Engineer: The target is the lipopolysaccharide export system protein LptA from Halomonas.

Target sequence: MKAIIYTALFSTTLFALTMPLSALAQTSQQAPVEVEADRLDLDQRAGTAVYTGDVDIRQGEMQLRGERVEIERNEAGELSKATSTGERAYLRHQVEGQDGPTEGWARRIIYHVAERRVELIDQAELIQLEDTFTGGRLEYFIDREVIQARSDVDGSEPQRIRMTLQPEQ

Starting minibinder: SRRLHIDARSNVVVTTDDASIITEDGRIKIRVQPDADDDDDDDDDARSFALIVLIAFQLAAQQ

Co-folded model of the target and the binder:
């Protein structure tokens, strides 16, 4: 116990003096990643990290919030999936070239890293440039402007898909 | 296999050149600086989460 505290105090001082310049020069994609949570559970063999308790993950304009966020790696050690759950979980990100952010809410948000695909499951809502999409399951690709809505997810009860488009003024 | 549990009672303060993990105000606070030389957008979200996982495992190994 004492060894961790002893080492960390020395390292913290040096870190604080050397970091700020690089962070100030960066856009949102190169901004620091910041995580806040009540608890973190790591399982190295399973390749999982689980953050619990009012989880807030941010990088520049990107934000992911939930009551629980699970991060998984594949056998190659690469991030493969991030799952956020809550009442509701929330995702915000900025697509380059788009005038505003994409925001999403659902009880479960799943990011499939290799496919660059986001799923919003259960009480799903997505807002993009004042356009609103709702449904039981929505999915979109973060590097493309393609949104798919489905009324049925793996034998779940069908939910109506509703779309509200606002005319540009 | 190694398992690690961190919460506010863990009293953790670990800092490297690129990252920190701190327990403060009843919370865990993690900060990770991504590689500034990579300007390719198509993997930014994946790399950021991978860095969080890697830093957390690396800091856990220093207990």
């Amino acid at each position: 116990m004492k060894a961790i505290i002893y080492t960390a105090l020395f390292s913290t001082t040096l870190f604080a003096l050397t970091m700020p310049l690089s962070a100030l020069a960066q856009t949102s994609q190169q901004a620091p990643v910041e995580v806040e949570a009540d608890r973190l559970d790591l399982d190295q063999r399973a390749g999982t990290a689980v953050y619990t308790g009012d989880v807030d993950i941010r990088q520049g304009e990107m934000q992911l919030r939930g009551e629980r966020v699970e991060i998984e790696r594949n056998e190659a050690g690469e991030l493969s999936k991030a799952t956020s759950t809550g009442e509701r979980a929330y995702l915000r990100h900025q697509v380059e070239g788009q005038d505003g952010p994409t925001e999403g809410w659902a009880r479960r948000i799943i990011y499939h890293v290799a496919e660059r695909r986001v799923e919003l499951i259960d009480q799903a809502e997505l807002i993009q440039l004042e356009d609103t999409f709702t449904g039981g399951r929505l999915e979109y690709f973060i590097d493309r402007e393609v949104i798919q809505a489905r009324s049925d997810v793996d034998g779940s009860e069908p939910q109506r898909i509703r779309m509200t488009l606002q005319p540009e003024q | 296999s190694r398992r690690l549990h961190i919460d506010a009672r863990s009293n953790v303060v670990v800092t490297t050149d690129d990252a920190s993990i701190i327990t403060e105000d009843g919370r865990i606070k993690i900060r990770v600086q991504p590689d500034a030389d990579d300007d390719d957008d198509d993997d930014d979200d994946a790399r950021s989460f991978a860095l969080i996982v890697l830093i957390a495992f690396q800091l856990a190994a220093q207990q």

Analyst: All structures and outcomes here are computed predictions, not measurements, and real binding may differ.

Engineer: Binder Arg2 makes a backbone hydrogen bond with target Gln44, and binder Phe57 rests against target Leu42 and Gln44. Is Arg2→Leu with Phe57→Ile favourable or unfavourable for binding?

Analyst: Neither; the prediction looks neutral, so the starting design remains the running best. The binder shifts, with Leu2 adding contact to target Gln44 while Ile57 has no steady partner. The gain and loss may cancel.

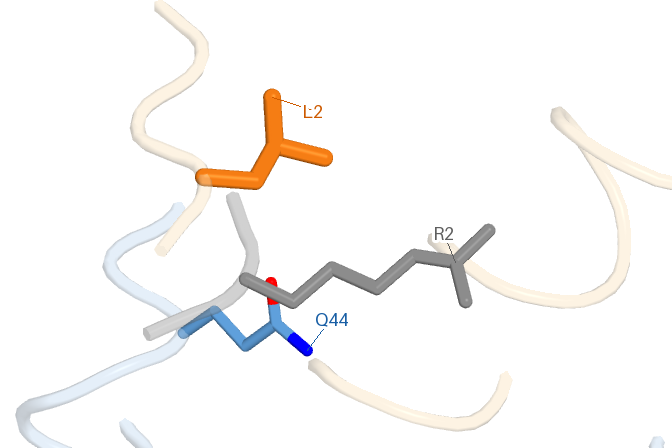
Arg2→Leu beside target Gln44, with the old side chain gray, the new one orange and the target blue. Here and below, any dashes link polar atoms that lie close in one sampled model; the description keeps to bonds found in a majority of the models.

Engineer: Binder Ser1 grazes target Arg45, and binder Ala46 grazes target Leu79 and Val113. True or false: the Ser1→Gln, Ala46→Glu mutant and the running best bind about equally?

Analyst: True, as predicted. In a shifted pose, Gln1 brushes target Gln44 and Glu46 leans on target Val113. A carboxylate probably gains little from that nonpolar neighbour.

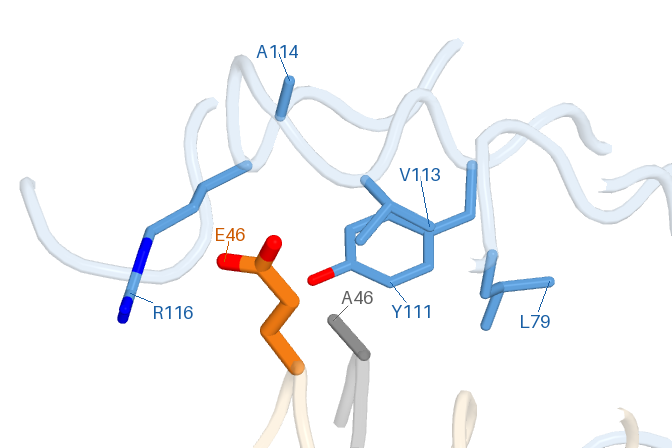
Ala46→Glu with target Leu79, Tyr111 and Val113.

Engineer: Binder Asp17, in a loop, has no stable contact. Binder Arg27 forms salt bridges with target Glu36 and Asp38 and hydrogen bonds to the target backbone at Gly53 and Asp54. Would Asp17→Pro with Arg27→Phe leave binding unaffected?

Analyst: No, predicted binding drops, and the binder cannot be placed reliably. Phenylalanine cannot reproduce arginine's polar network, which is the likely cause, though proline may also distort the loop.

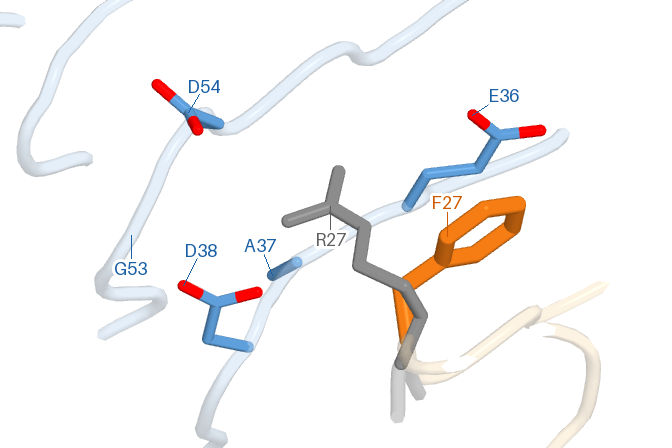
Arg27→Phe with target Glu36, Asp38, Gly53 and Asp54.

Engineer: Binder Ala8 just reaches target Asp38, while Leu54 in the binder's helix has no lasting target contact. Suppose Ala8→Leu and Leu54→Glu are present. Is this a poorer binder?

Analyst: Yes, it is predicted to be poorer, with no dependable bound arrangement. The old contacts don't explain this; a charge at position 54 might unsettle the binder's own fold.

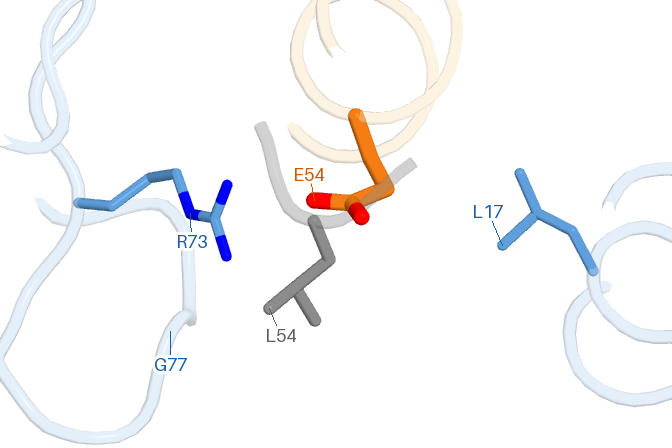
Leu54→Glu with target Leu17, Arg73 and Gly77.

Engineer: Binder Val13 doesn't engage the target, and binder Ala46 only skims target Leu79 and Val113. Would Val13→Ala with Ala46→Phe strengthen the grip?

Analyst: No, modelled binding stays roughly where it was. Ala13 remains unengaged, while Phe46 meets target His93, Tyr111 and Ile142 as the binder moves. The added contact brings no clear benefit, perhaps because the rearrangement has a cost.

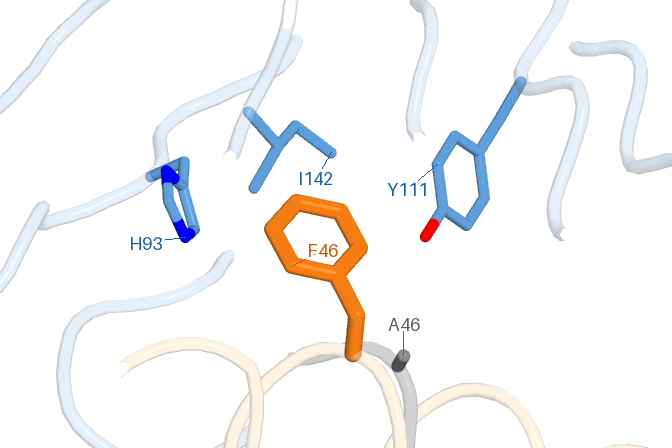
Ala46→Phe with target His93, Tyr111 and Ile142, the old binder overlaid on the new pose.

Engineer: Binder loop residues Ser1 and Ala36 lightly touch target Arg45 and Gln30, respectively. Is Ser1→Lys with Ala36→Trp favourable or unfavourable?

Analyst: Neither; the computed effect is neutral. Lys1 grazes target Gln44, and Trp36 lies against target Gln30. That polar loop residue probably offers tryptophan little burial.

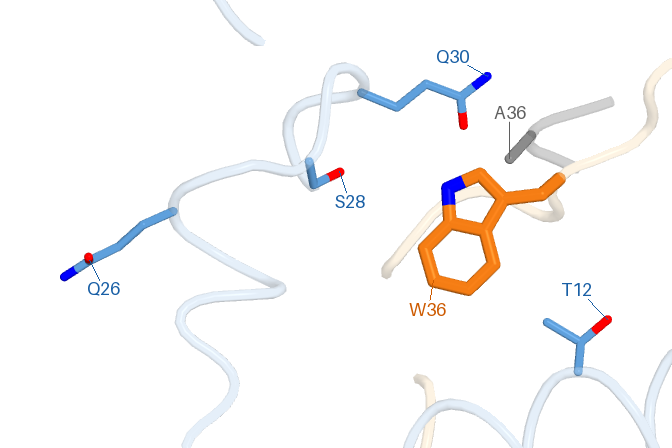
Ala36→Trp with target Gln26, Ser28 and Gln30.

Engineer: Binder Leu4 meets target Leu42 through both backbone pairing and packing, and binder Lys29 lies against target Glu36. True or false: the Leu4→Gln, Lys29→Gln mutant binds about as well as the running best?

Analyst: False; it is expected to bind worse, and its placement becomes uncertain. Losing a hydrophobic strand residue could be responsible, as could removing a positive charge beside an acid.

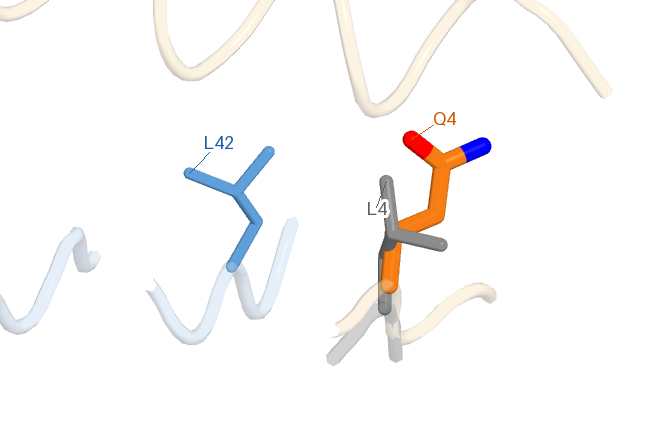
Leu4→Gln with target Leu42.

Engineer: In the binder's helix, Asp45 has no steady partner and Val53 scarcely reaches target Ala49. Is it true that Asp45→Leu with Val53→Phe leaves binding unaffected?

Analyst: No, predicted binding rises, and this mutant becomes the running best. The pose shifts, with Leu45 settling against target Met62, Leu91, His93 and Tyr111, and Phe53 covering target Gly47, Thr48, Ala49, Ile71 and Arg73. Binder Asp43 also gains a hydrogen bond to target Tyr111. Both nonpolar side chains plausibly seat the helix against the target's sheet, though their contributions can't be separated.

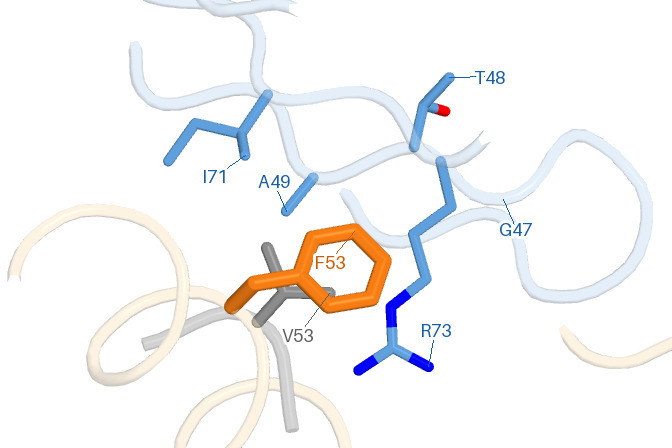
Val53→Phe with target Gly47, Thr48, Ala49, Ile71 and Arg73.

Engineer: Binder Phe53 now covers that patch, and binder Ala56 touches target Leu42. Suppose we add Phe53→Tyr and Ala56→Trp. Does the binder become poorer?

Analyst: No, it is predicted to be about as good as before. Tyr53 keeps the same partners, while Trp56 contacts target Leu40 and Leu42 and hydrogen bonds to target Tyr51. The extra bulk seems tolerated, but neither mutation is kept.

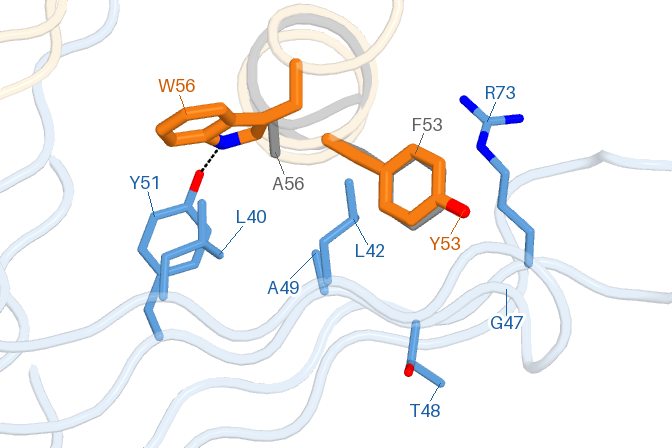
Phe53→Tyr and Ala56→Trp with target Leu40, Leu42, Ala49, Tyr51 and Arg73.

Engineer: Binder Asp7 skims target Asp38 and Arg39. Binder Asp43 hydrogen bonds to target Tyr111 and touches target Ile142. Would Asp7→Glu with Asp43→Tyr strengthen the grip?

Analyst: No, the modelled grip weakens. Glu7 lies against target Arg39, and Tyr43 switches to target Arg116 and Asp143. As the pose shifts, the helix loses contacts with target Val33, Tyr51 and His93, suggesting that binder Asp43 helps position it.

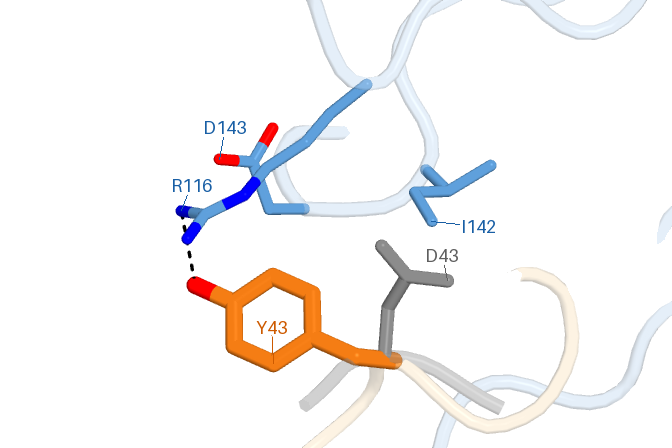
Asp43→Tyr with target Arg116, Ile142 and Asp143, the old binder overlaid on the new pose.

Engineer: Binder Arg27 still bridges target Glu36 and Asp38, and binder Gln33 hydrogen bonds to the backbone of target Gln30. Is Arg27→Glu with Gln33→Arg favourable or unfavourable?

Analyst: Strongly unfavourable in the prediction, with no trustworthy pose. Placing a negative charge beside two target acids probably turns attraction into repulsion, although Gln33→Arg may contribute.

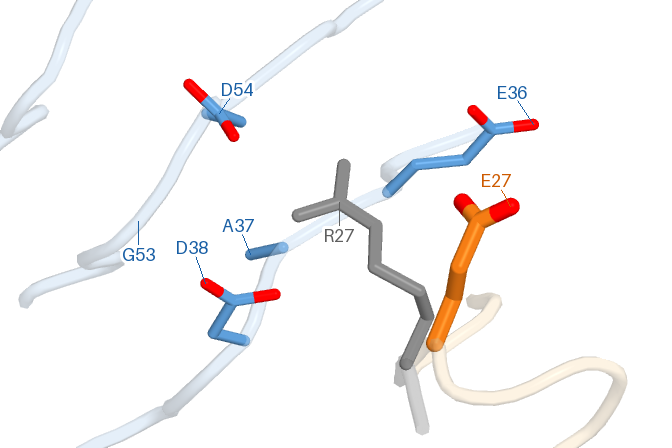
Arg27→Glu with target Glu36, Asp38 and Asp54.

Engineer: Binder Phe49 nestles among target Leu64, Ile71, Leu79, Ala82 and Tyr111, and binder Phe57 lies along target Leu42, Asp43 and Gln44. True or false: the Phe49→Leu, Phe57→Pro mutant roughly matches the running best?

Analyst: True, their computed binding is about equal. Leu49 retains target Ile71 and Leu79, which may be enough hydrophobic contact. Pro57 only grazes target Gln44, again suggesting that the ring at binder position 57 is dispensable.

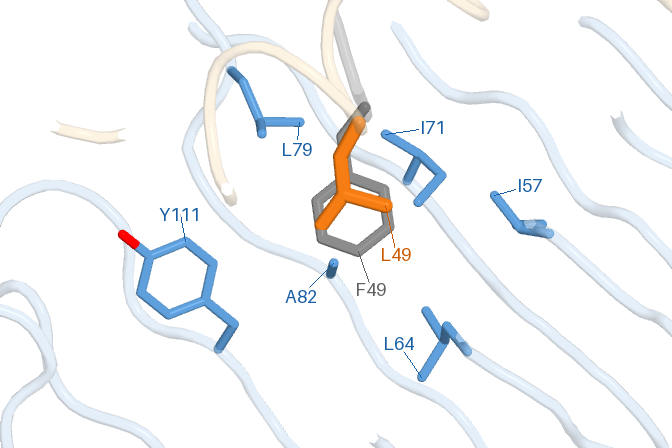
Phe49→Leu with target Leu64, Ile71, Leu79, Ala82 and Tyr111.

Engineer: Binder Arg2 pairs with the backbone of target Gln44. Binder Ser48 touches target Val33 and hydrogen bonds to target Gln59. Would Arg2→Asn with Ser48→Met leave binding unaffected?

Analyst: No, binding is predicted to rise, and both mutations join the running best. Asn2 preserves the backbone bond. Met48 gives up serine's hydrogen bond and reaches target Val33, Ile57 and Met62. A flexible nonpolar chain suits that cluster and is the likelier contributor, though it isn't tested alone.

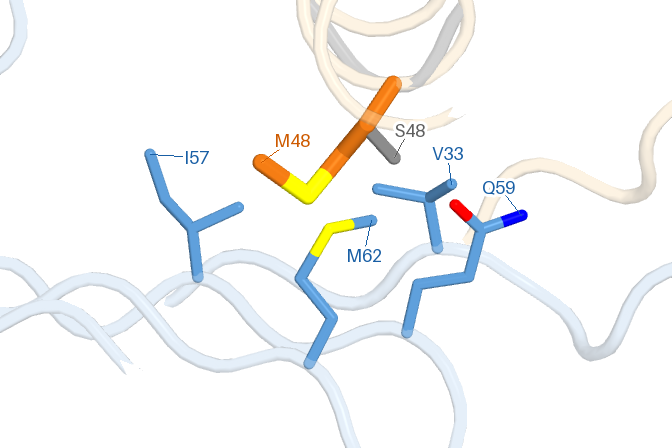
Ser48→Met with target Val33, Ile57, Gln59 and Met62.

Engineer: Binder Leu45 sits against target Met62, His93 and Tyr111, while binder Ala46 brushes target Leu79, Tyr111 and Val113. Suppose Leu45→Gly and Ala46→Glu are present. Is the binder poorer?

Analyst: Yes, far poorer by prediction. Gly45 keeps only a faint touch on target Met62, and Glu46 meets target Tyr111 and Val113. Ala46→Glu is tolerated in an earlier mutant, so suspicion falls mainly on glycine, which removes leucine's packing and tends to destabilise helices.

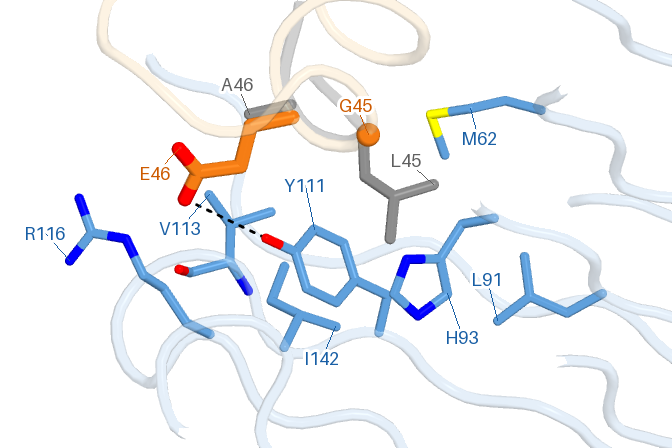
Leu45→Gly and Ala46→Glu with target Met62, His93, Tyr111 and Val113.

Engineer: Binder Arg27 holds its network around target Glu36 and Asp38, and binder Phe53 covers the patch around target Ala49. Would Arg27→His with Phe53→Tyr strengthen the grip?

Analyst: No, it weakens the predicted grip. His27 offers just a hydrogen bond to target Asp38, while Tyr53 keeps the patch and adds target Leu42. With tyrosine tolerated earlier, the shorter, mostly neutral histidine is the likelier cause.

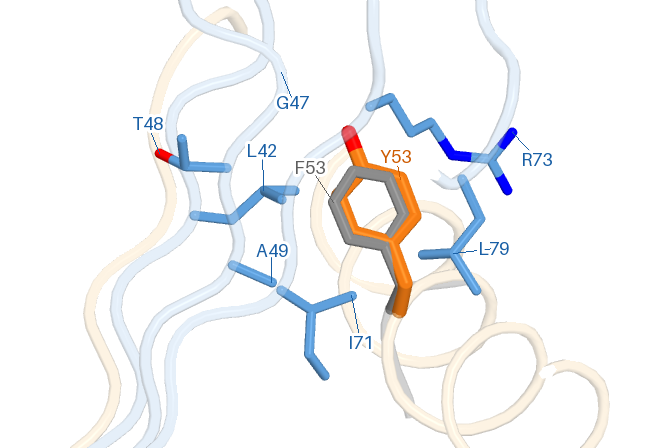
Phe53→Tyr with target Leu42, Ala49, Ile71 and Arg73.

Engineer: Binder His5 lies across target Arg39 and Asp41, hydrogen bonding to the latter. Binder Ile52 contacts target Val35, Tyr51, Ile57 and Ile71. Is His5→Asn with Ile52→Met favourable or unfavourable?

Analyst: Unfavourable, as modelled. Asn5 keeps the hydrogen bond but loses the packing, while Met52 retains the same partners. Elsewhere, binder Leu4 loses its packing against target Leu42, and binder Asp42 approaches the like-charged target Glu96. Several small costs may add up.

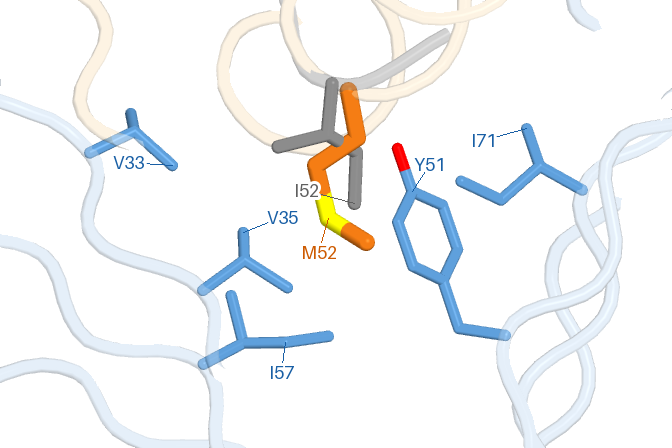
Ile52→Met with target Val35, Tyr51, Ile57 and Ile71.

Engineer: Binder Ala8 grazes target Asp38, and binder Phe57 rests on target Leu42, Asp43, Gln44 and Thr48. True or false: the Ala8→Gly, Phe57→Glu mutant and the running best bind about equally?

Analyst: False; the mutant is predicted to bind better and becomes the running best. Gly8 forms a backbone hydrogen bond with target Asp38, and Glu57 makes a salt bridge with target Arg73. Glycine's flexibility may let the strand pairing extend, while glutamate supplies a complementary charge. Either or both could account for the gain.

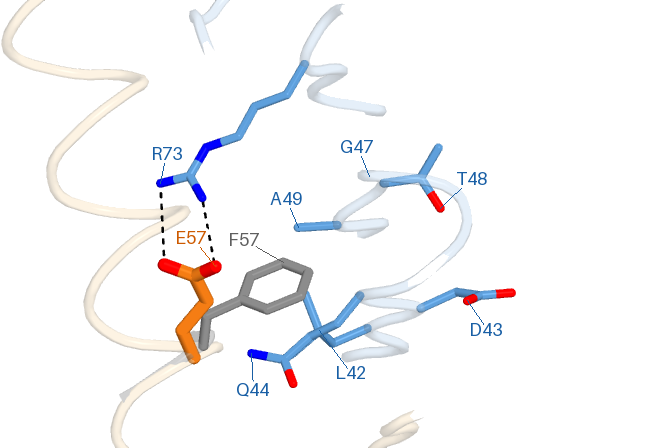
Phe57→Glu with target Leu42, Gln44, Thr48 and Arg73.

Engineer: Binder Arg27 bridges target Glu36 and Asp38, and binder Lys29 also touches that glutamate. Is it true that Arg27→Lys with Lys29→Trp leaves binding unaffected?

Analyst: No, predicted binding drops sharply. Trp29 still contacts target Glu36, but Lys27 retains only the bridge to target Asp38. Positive charge alone seems insufficient, since arginine's broad guanidinium group can bond to several partners at once. A cost from tryptophan can't be excluded.

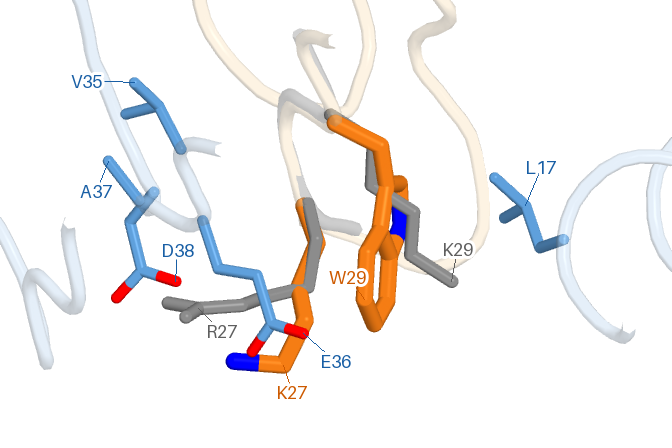
Arg27→Lys and Lys29→Trp with target Glu36, Ala37 and Asp38, the old binder overlaid on the new pose.

Engineer: Binder Ile28 pairs with the backbone of target Ala37 and touches target Asp38, Arg39 and Leu40. Binder Gln33 bonds to the backbone of target Gln30. Suppose Ile28→Val and Gln33→Tyr are present. Is the binder poorer?

Analyst: No, it is expected to be about as good, and the running best stands. Val28 loses the packing but keeps the backbone bond, which may matter more. Tyr33 trades its predecessor's hydrogen bond for contact with target Pro32.

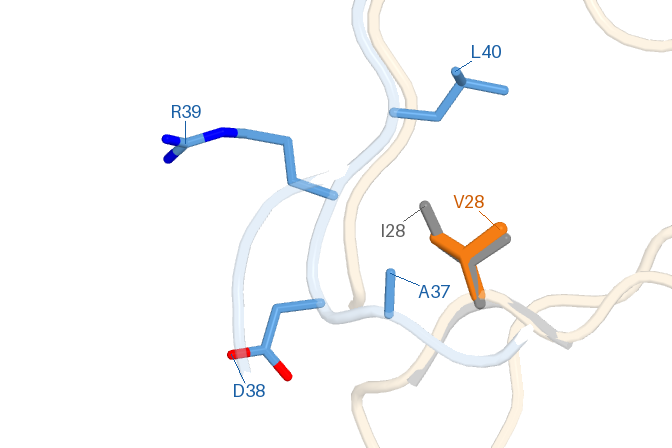
Ile28→Val with target Ala37, Asp38, Arg39 and Leu40.

Engineer: Which design is best overall?

Analyst: The one carrying Arg2→Asn, Ala8→Gly, Asp45→Leu, Ser48→Met, Val53→Phe and Phe57→Glu. It is predicted to bind far better than the start, with a confidently modelled interface.

Its sequence is: SNRLHIDGRSNVVVTTDDASIITEDGRIKIRVQPDADDDDDDDDLARMFALIFLIAEQLAAQQ

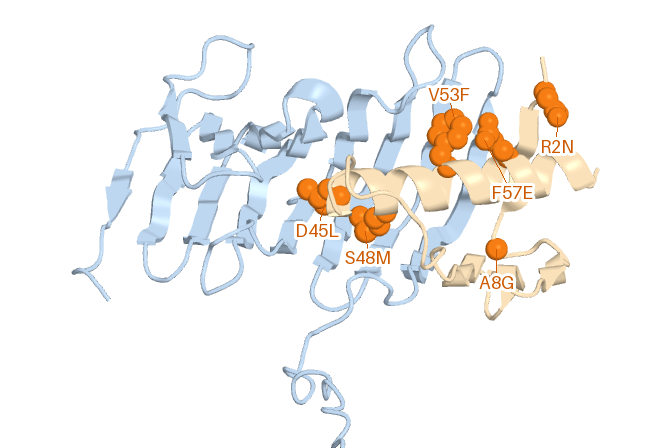
The final complex, with the target pale blue, the binder pale orange and side chains that differ from the start as orange spheres.

Engineer: What does this target want from a binder?

Analyst: The predictions favour backbone pairing along the target from Val33 to Gln44, supplied by binder positions 2, 4, 6, 8, 28, 30 and 32, with glycine apparently suiting position 8. They also favour arginine at binder position 27, facing target Glu36 and Asp38. Every mutant replacing it fares worse, although each carries a second mutation.

On the binder's helix, they favour substantial nonpolar side chains against the target's sheet: Leu45, Met48, phenylalanine or leucine at 49, Ile52 and an aromatic ring at 53. Acids flank that face, with binder Asp43 reaching target Tyr111 and binder Glu57 reaching target Arg73.

The paired mutations argue against glycine at binder position 45 and, more tentatively, against replacing binder Leu4, His5 or Asp43 or putting a charge at 54. Extra aromatic bulk at binder positions 36, 46 and 56 adds contact without a predicted gain.